# Nanobody variants against a HutD-family protein

The target is a HutD-family protein.

Target sequence: MSEAQATFAPESILELSKSAKKQWELGQVRLIAAGTLSDAGTLQRSSEAEATWQVSIRSIEKEASFTAALPAQVITLIAGDFVQLDVEGEPHGLEPLRPLKFTSSAPVEASQPTEELLTVYVATDPQKVRPTVRVVELSKKREQYLFDGQLGILIQGSAVLLLGDQQQSVNLRDTVAGSDAQEPRISGRGVMAVVSFDLP

Starting nanobody, numbered sequentially along the chain: QVQLVESGGGLVQPGGSLRLSCAASGFSFSDSFMTWVRQAPGKGPEWIAVIFGDGIDYRTDSTKGRFTISRDNAKNTLYLQMTSLKPEDTALYYCAKLGNDSSSSGQDYRGPGTQVTVSS

Modelled complex:
């Protein structure tokens, strides 16, 4: 309907509670956002079918294999203790707050999951978008800026979004979009996963 | 070159206490997220806790209330204070520099570990 929804505005916090819970091979998934990346490095909204990047919160509740949403993948454990992921025969331990990055279209096998696992799952088309995830500590003294091409996901603690002279609470597992023009800043005591999408 | 050297392990009776230390060099310790991990014989690694540069920590439920992670950035030293020790805590304990950025090599760096044995 409106052209105003073609991009992600920082003040329009992406609330996880408003995302429908769906099933994936290993448990449940809630989509945070999906879209494309403009030549200027700006995130643009799209349908999932046309998306060249997507970010979701996914539980891992059982041993099974999953198929990539898109080949370039970064998966980060944000709750729970451990799961093993076998990517093309290579075992990787997924441990808290340590992003695992790989590119593959083959099924990934999960084994030895512990209880109550949640992940931030990032997937991109590697010909269009290069993904990066950085886990950062939030501070009330040193504000975390979010730039064009970035999404900040609050994974622990509490935070506020500072936008000009305005402030707005950020709830756990909600997401703030970055902007070079609006210069959103995050202040708080907690941990944020900063997802960056860049042109290859 | 990154070096991490753990110390403070040993044999202790159930209910006892130990403080583990990890001396770090070869990187900017104060800018790094640091972790403790343990590994019992025949088991995979078990993540215990992470501490961030400004002192925020995250701990697993199994050791919550008994283990406290801390750091002294002036001494480049990471600590794990363990109390109310149980035989199940018997393991090799090692510290690690957390690979918290997917754009780097993604490589954790860890020390050789210090053995903790809880036995009567």
């Amino acid at each position: 309907m409106s052209e105003a929804q073609a991009t992600f505005a920082p003040e329009s916090i992406l609330e996880l509670s408003k995302s429908a819970k769906k099933q994936w091979e290993l448990g449940q998934v809630r989509l945070i956002a999906a879209g494309t990346l403009s030549d200027a490095g700006t995130l643009q909204r799209s349908s999932e079918a046309e998306a060249t990047w997507q970010v979701s919160i996914r539980s891992i509740e059982k041993e099974a294999s999953f198929t990539a949403a898109l080949p370039a993948q970064v998966i980060t454990l944000i709750a729970g203790d451990f799961v093993q992921l076998d990517v093309e025969g290579e075992p990787h331990g997924l441990e808290p707050l340590r992003p695992l990055k790989f590119t593959s279209s083959a099924p990934v096998e999960a084994s030895q999951p512990t209880e109550e696992l949640l992940t931030v799952y990032v997937a991109t088309d590697p010909q269009k978008v290069r993904p990066t995830v950085r886990v950062v500590e939030l501070s009330k003294k040193r504000e975390q800026y979010l730039f064009d091409g970035q999404l900040g996901i609050l994974i622990q603690g509490s935070a506020v979004l500072l936008l000009g002279d305005q402030q707005q609470s950020v709830n756990l597992r909600d997401t703030v979009a970055g902007s070079d023009a609006q210069e959103p800043r995050i202040s708080g005591r907690g941990v944020m996963a900063v997802v960056s999408f860049d042109l290859p | 070159q990154v070096q991490l050297v753990e110390s403070g392990g040993g044999l202790v009776q159930p209910g006892g206490s130990l403080r583990l230390s990890c001396a770090a060099s070869g990187f900017s310790f104060s800018d790094s997220f640091m972790t403790w991990v343990r590994q019992a014989p025949g088991k995979g690694p078990e993540w215990i806790a992470v501490i961030f540069g400004d002192g925020i920590d995250y701990r697993t439920d199994s050791t919550k209330g008994r283990f406290t992670i801390s750091r002294d950035n002036a001494k480049n030293t990471l600590y794990l204070q363990m109390t109310s020790l149980k035989p199940e805590d018997t393991a090799l304990y090692y510290c690690a520099k957390l690979g918290n950025d997917s754009s780097s090599s993604g490589q954790d760096y860890r020390g050789p570990g210090t053995q903790v044995t809880v036995s009567s």

All structures and binding effects here are computed, not measured, and may be mistaken.

## CDR3 and the target strand around V135

The first variant is G to S at position 99 of the binder, where glycine only grazes target R98 and P99. The takeaway is that predicted binding holds steady. S99 rests against target R98, and binder Y58 gains a hydrogen bond to the target's G80 backbone, without evident benefit. The starting design remains the running best.

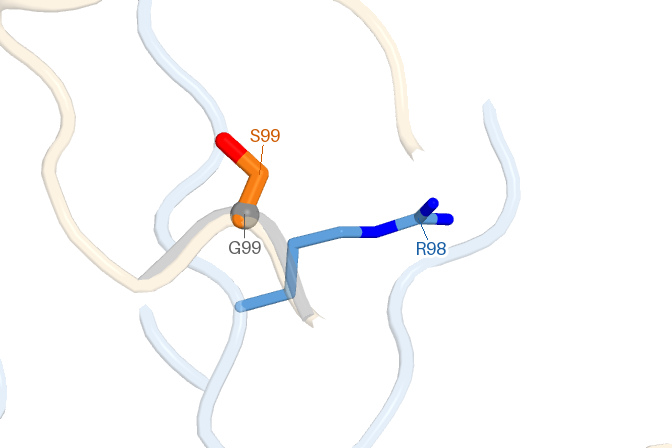
G to S at position 99 beside target R98, with the old residue gray, the new one orange and the target blue. These views use one predicted model apiece and draw its polar contacts as dashes; the discussion ignores those that don't recur across predictions.

Next is S to E at position 102. The serine packs against target P99 and K101 and hydrogen-bonds to the V133 backbone through both its backbone and its hydroxyl. In this variant, predicted recognition of the target is far poorer. No reliable pose emerges, but glutamate is probably too long to replace a hydroxyl held so close to the strand.

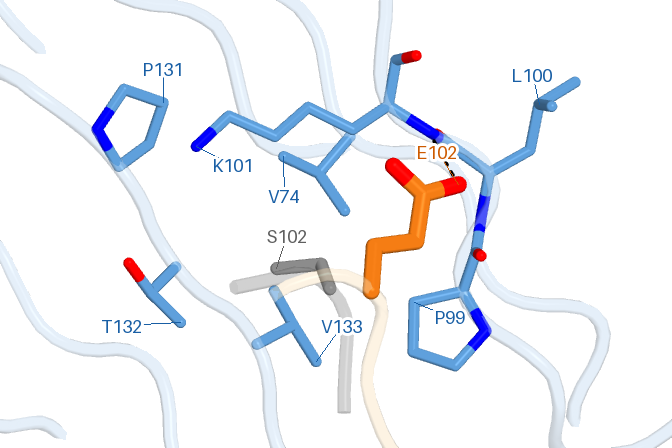
S to E at position 102, with target P99, K101 and V133.

N to M at position 100 replaces an asparagine whose backbone and side chain both hydrogen-bond to the target's V135 backbone. Modelled binding comes out weaker than for the running best. The methionine's placement is uncertain, and losing the amide's hydrogen bond is a likely cost.

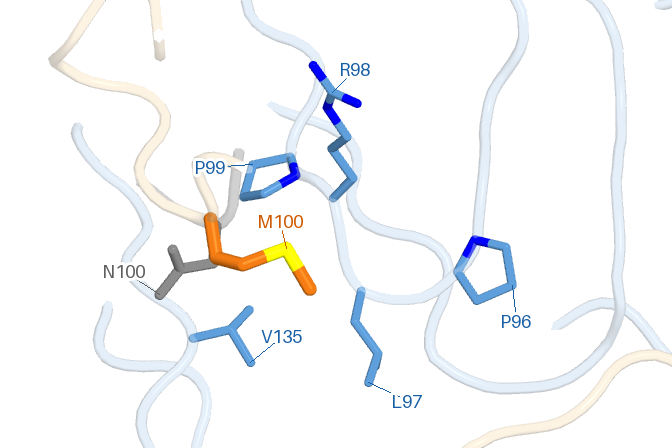
N to M at position 100, with target L97, P99 and V135.

Y to S at position 58 comes paired with S to T at position 102. The tyrosine lies against target Q156, while the serine bonds to target V133. In the computational screen, the pair is predicted to weaken binding. There is no dependable pose to inspect. Threonine's extra methyl may crowd the strand, or the lost ring may matter, and the two effects cannot be separated.

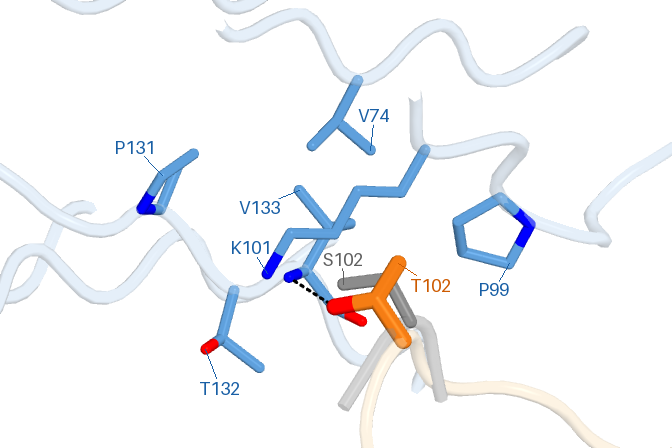
S to T at position 102, with target P99, K101 and V133.

Another pair combines D to N at position 101 with S to R at position 102. The aspartate sits against target R134, next to the serine's bonds with V133. The predicted result is that binding deteriorates sharply, leaving the complex poorly defined. Bulk and a more positive loop near target K101 and R134 are plausible causes, though neither substitution is tested alone.

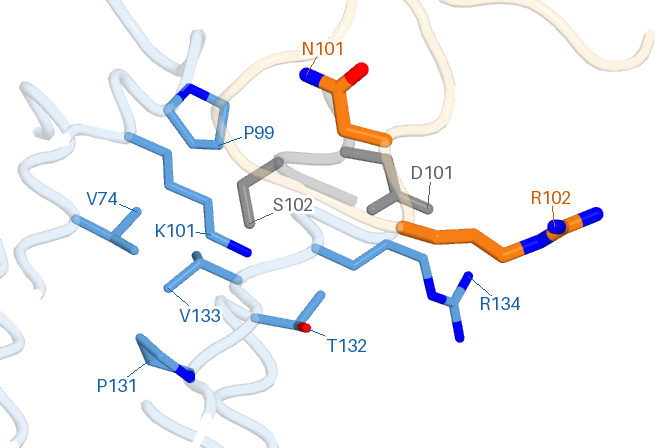
D to N at position 101 and S to R at position 102, overlaid on the earlier design's pose near target K101, V133 and R134.

N to I at position 100 again removes the amide that bonds to target V135. Computed recognition is much poorer in this variant, and its contacts cannot be assigned. Like methionine, isoleucine offers no replacement hydrogen bond, and its branching near the backbone may add crowding. The starting design is still the running best.

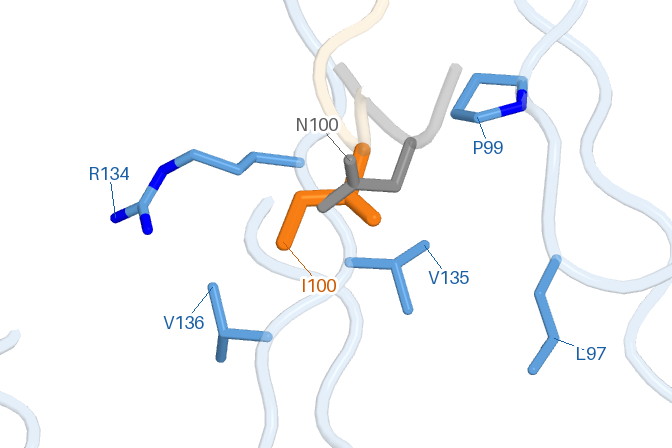
N to I at position 100, with target R134, V135 and V136.

## CDR2 and the surface around target E137 and Q156

G to P at position 53 is combined with I to V at position 56. The glycine backbone hydrogen-bonds to target E137, and the isoleucine touches target E137, R189 and G190. Expected binding comes out about equal to the running best, so neither is kept. Proline, which has no backbone NH, trades the bond for packing against E137, while V56 makes no lasting contact. Elsewhere, binder Y58 bonds to the target's G80 backbone and binder D108 is no longer close to the like-charged target E95, which may offset the losses.

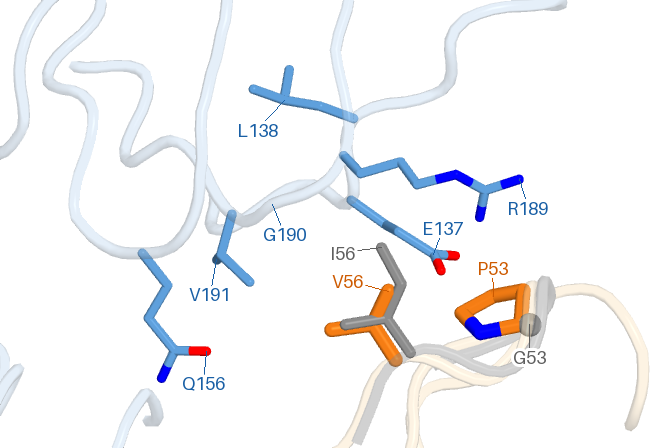
G to P at position 53 and I to V at position 56, with target E137, R189 and G190.

F to Q at position 52 removes a ring that nestles against target L97, E137 and V191. The screen predicts that this greatly weakens binding. No trustworthy pose results, but a polar amide is presumably a poor partner for the nonpolar leucine and valine.

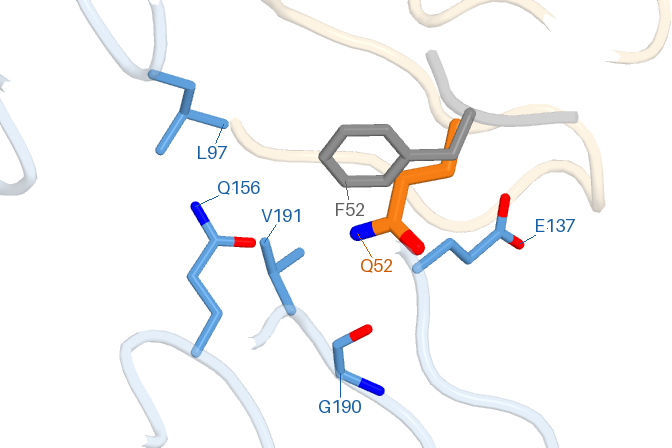
F to Q at position 52, with target L97, E137 and V191.

D to S at position 57 changes a residue that only brushes target Q156. The upshot is that modelled binding holds steady, and the substitution is not carried forward. S57 has no stable target contact, suggesting a peripheral position. Binder Y58 loses its packing against target Q156, and binder D61 comes near the like-charged target D81, with no clear net effect.

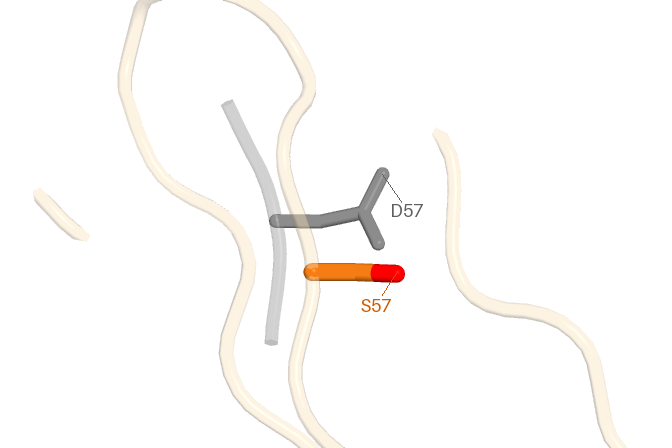
D to S at position 57, with no target residue near enough to draw.

F to N at position 52 puts a shorter amide where the ring meets target L97, E137 and V191. In this variant, recognition is predicted to be poorer. The binding geometry is unresolved, and as with glutamine, lost hydrophobic contact is the likely reason.

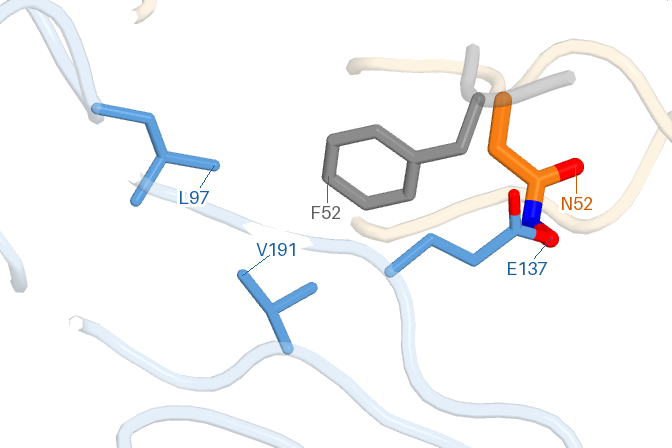
F to N at position 52, with target L97, E137 and V191.

F to L at position 52 exchanges the same ring for a smaller aliphatic side chain. Predicted binding comes out stronger, and this variant becomes the running best. L52 packs against target E137 alone. Binder D108 is no longer close to target E95, although binder D61 approaches target D81, swapping one like-charge pairing for another. Leucine preserves the nonpolar character that the amides lack, but the contacts do not explain its advantage over phenylalanine.

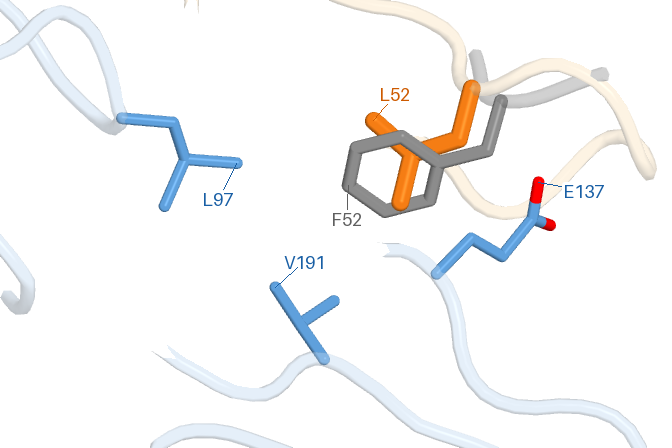
F to L at position 52, with target L97, E137 and V191.

With L52 in place, Y to Q at position 58 replaces a tyrosine that now only skims target Q156. The substitution is predicted to strengthen binding and joins the running best. Q58 hydrogen-bonds to target Q156, and binder T60 goes from packing against target D81 to hydrogen-bonding with it. A flexible amide seems to suit this polar patch better than a loosely placed ring.

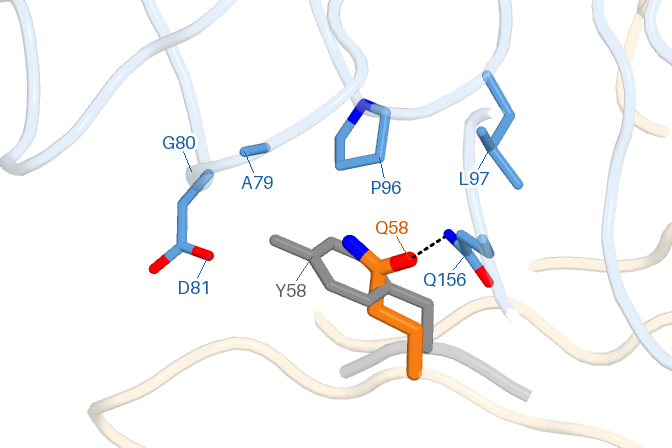
Y to Q at position 58, with target G80, D81 and Q156.

L to Y at position 52 returns a ring to the site where leucine touches target E137. The takeaway here is that computed binding stays level, so L52 is retained. Y52 packs against target L97, E137 and V191 and hydrogen-bonds to Q156. The added contacts bring no clear gain, suggesting that a largely hydrophobic side chain is the main requirement.

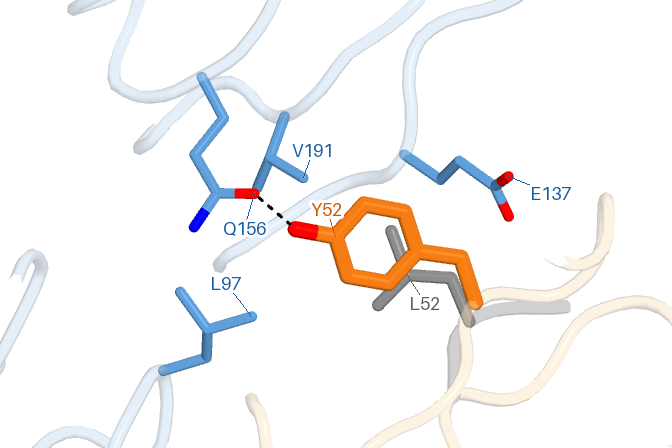
L to Y at position 52, with target L97, E137, Q156 and V191.

## CDR2 and CDR3 at target E137 and the R98 loop

D to S at position 54 accompanies G to Q at position 99. The aspartate touches target E137 and bonds to it through its backbone, placing negative charges close together. The glycine lightly contacts target R98 and P99. In this variant, predicted recognition is better, and both substitutions enter the running best. S54 keeps the backbone bond and adds a side-chain hydrogen bond to E137, while Q99 remains marginal. Replacing repulsion with a hydrogen bond is the likelier explanation, but no variant isolates it.

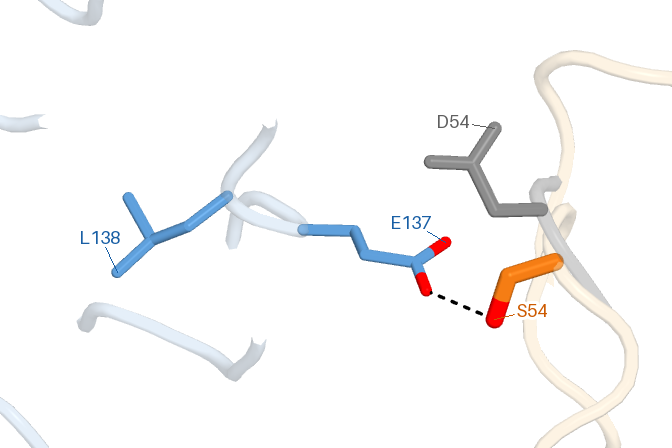
D to S at position 54, with target E137 and L138.

L to Y at position 98 enlarges a side chain seated against target L97 and R98. Modelled binding comes out weaker than for the running best, so leucine stays. Y98 keeps the R98 contact and bonds to the target's P96 backbone, but leaves L97. Binder F33 also loses target L97, and binder W47 and T60 lose their packing and hydrogen bond, respectively, with target D81. The larger ring may shift the surrounding interface.

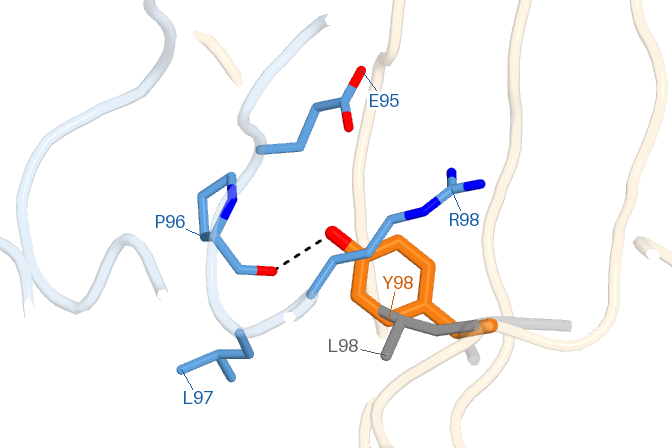
L to Y at position 98, with target P96, L97 and R98.

## The whole interface

The best design overall has this sequence: QVQLVESGGGLVQPGGSLRLSCAASGFSFSDSFMTWVRQAPGKGPEWIAVILGSGIDQRTDSTKGRFTISRDNAKNTLYLQMTSLKPEDTALYYCAKLQNDSSSSGQDYRGPGTQVTVSS

It carries L52, S54, Q58 and Q99, and is predicted to bind far better than the starting design. In its model, Q58 hydrogen-bonds to the target's G80 backbone and rests against P96, so the earlier bond to target Q156 is not a fixed feature.

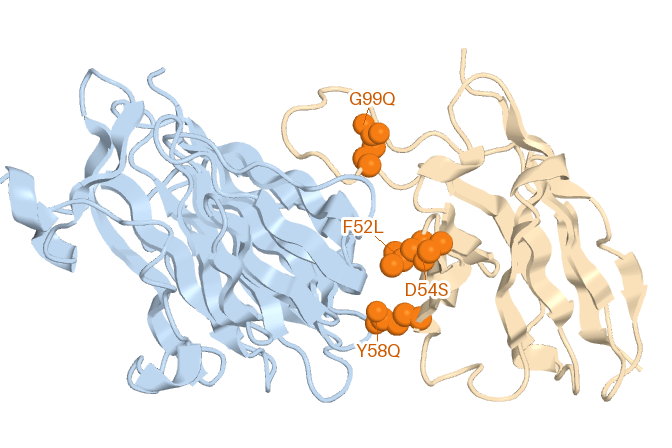
The final complex, with the target pale blue, the binder pale orange and the side chains that differ from the start as orange spheres.

The predictions favor a CDR3 that pairs with the target backbone at V133 and V135 through short polar residues, S102 and N100. Nearby, binder L98 covers target L97 and R98, and binder D108 forms a salt bridge with R98. Binder F33 and W47 add aromatic packing against target L97 and P96, respectively, though neither is varied here.

In CDR2, they favor leucine or a comparably hydrophobic side chain at position 52, glutamine at 58, and probably a small, neutral hydrogen-bond donor at 54 facing target E137. They disfavor amides at 52, tyrosine at 98, hydrophobic replacements at 100, and long, charged side chains at 102.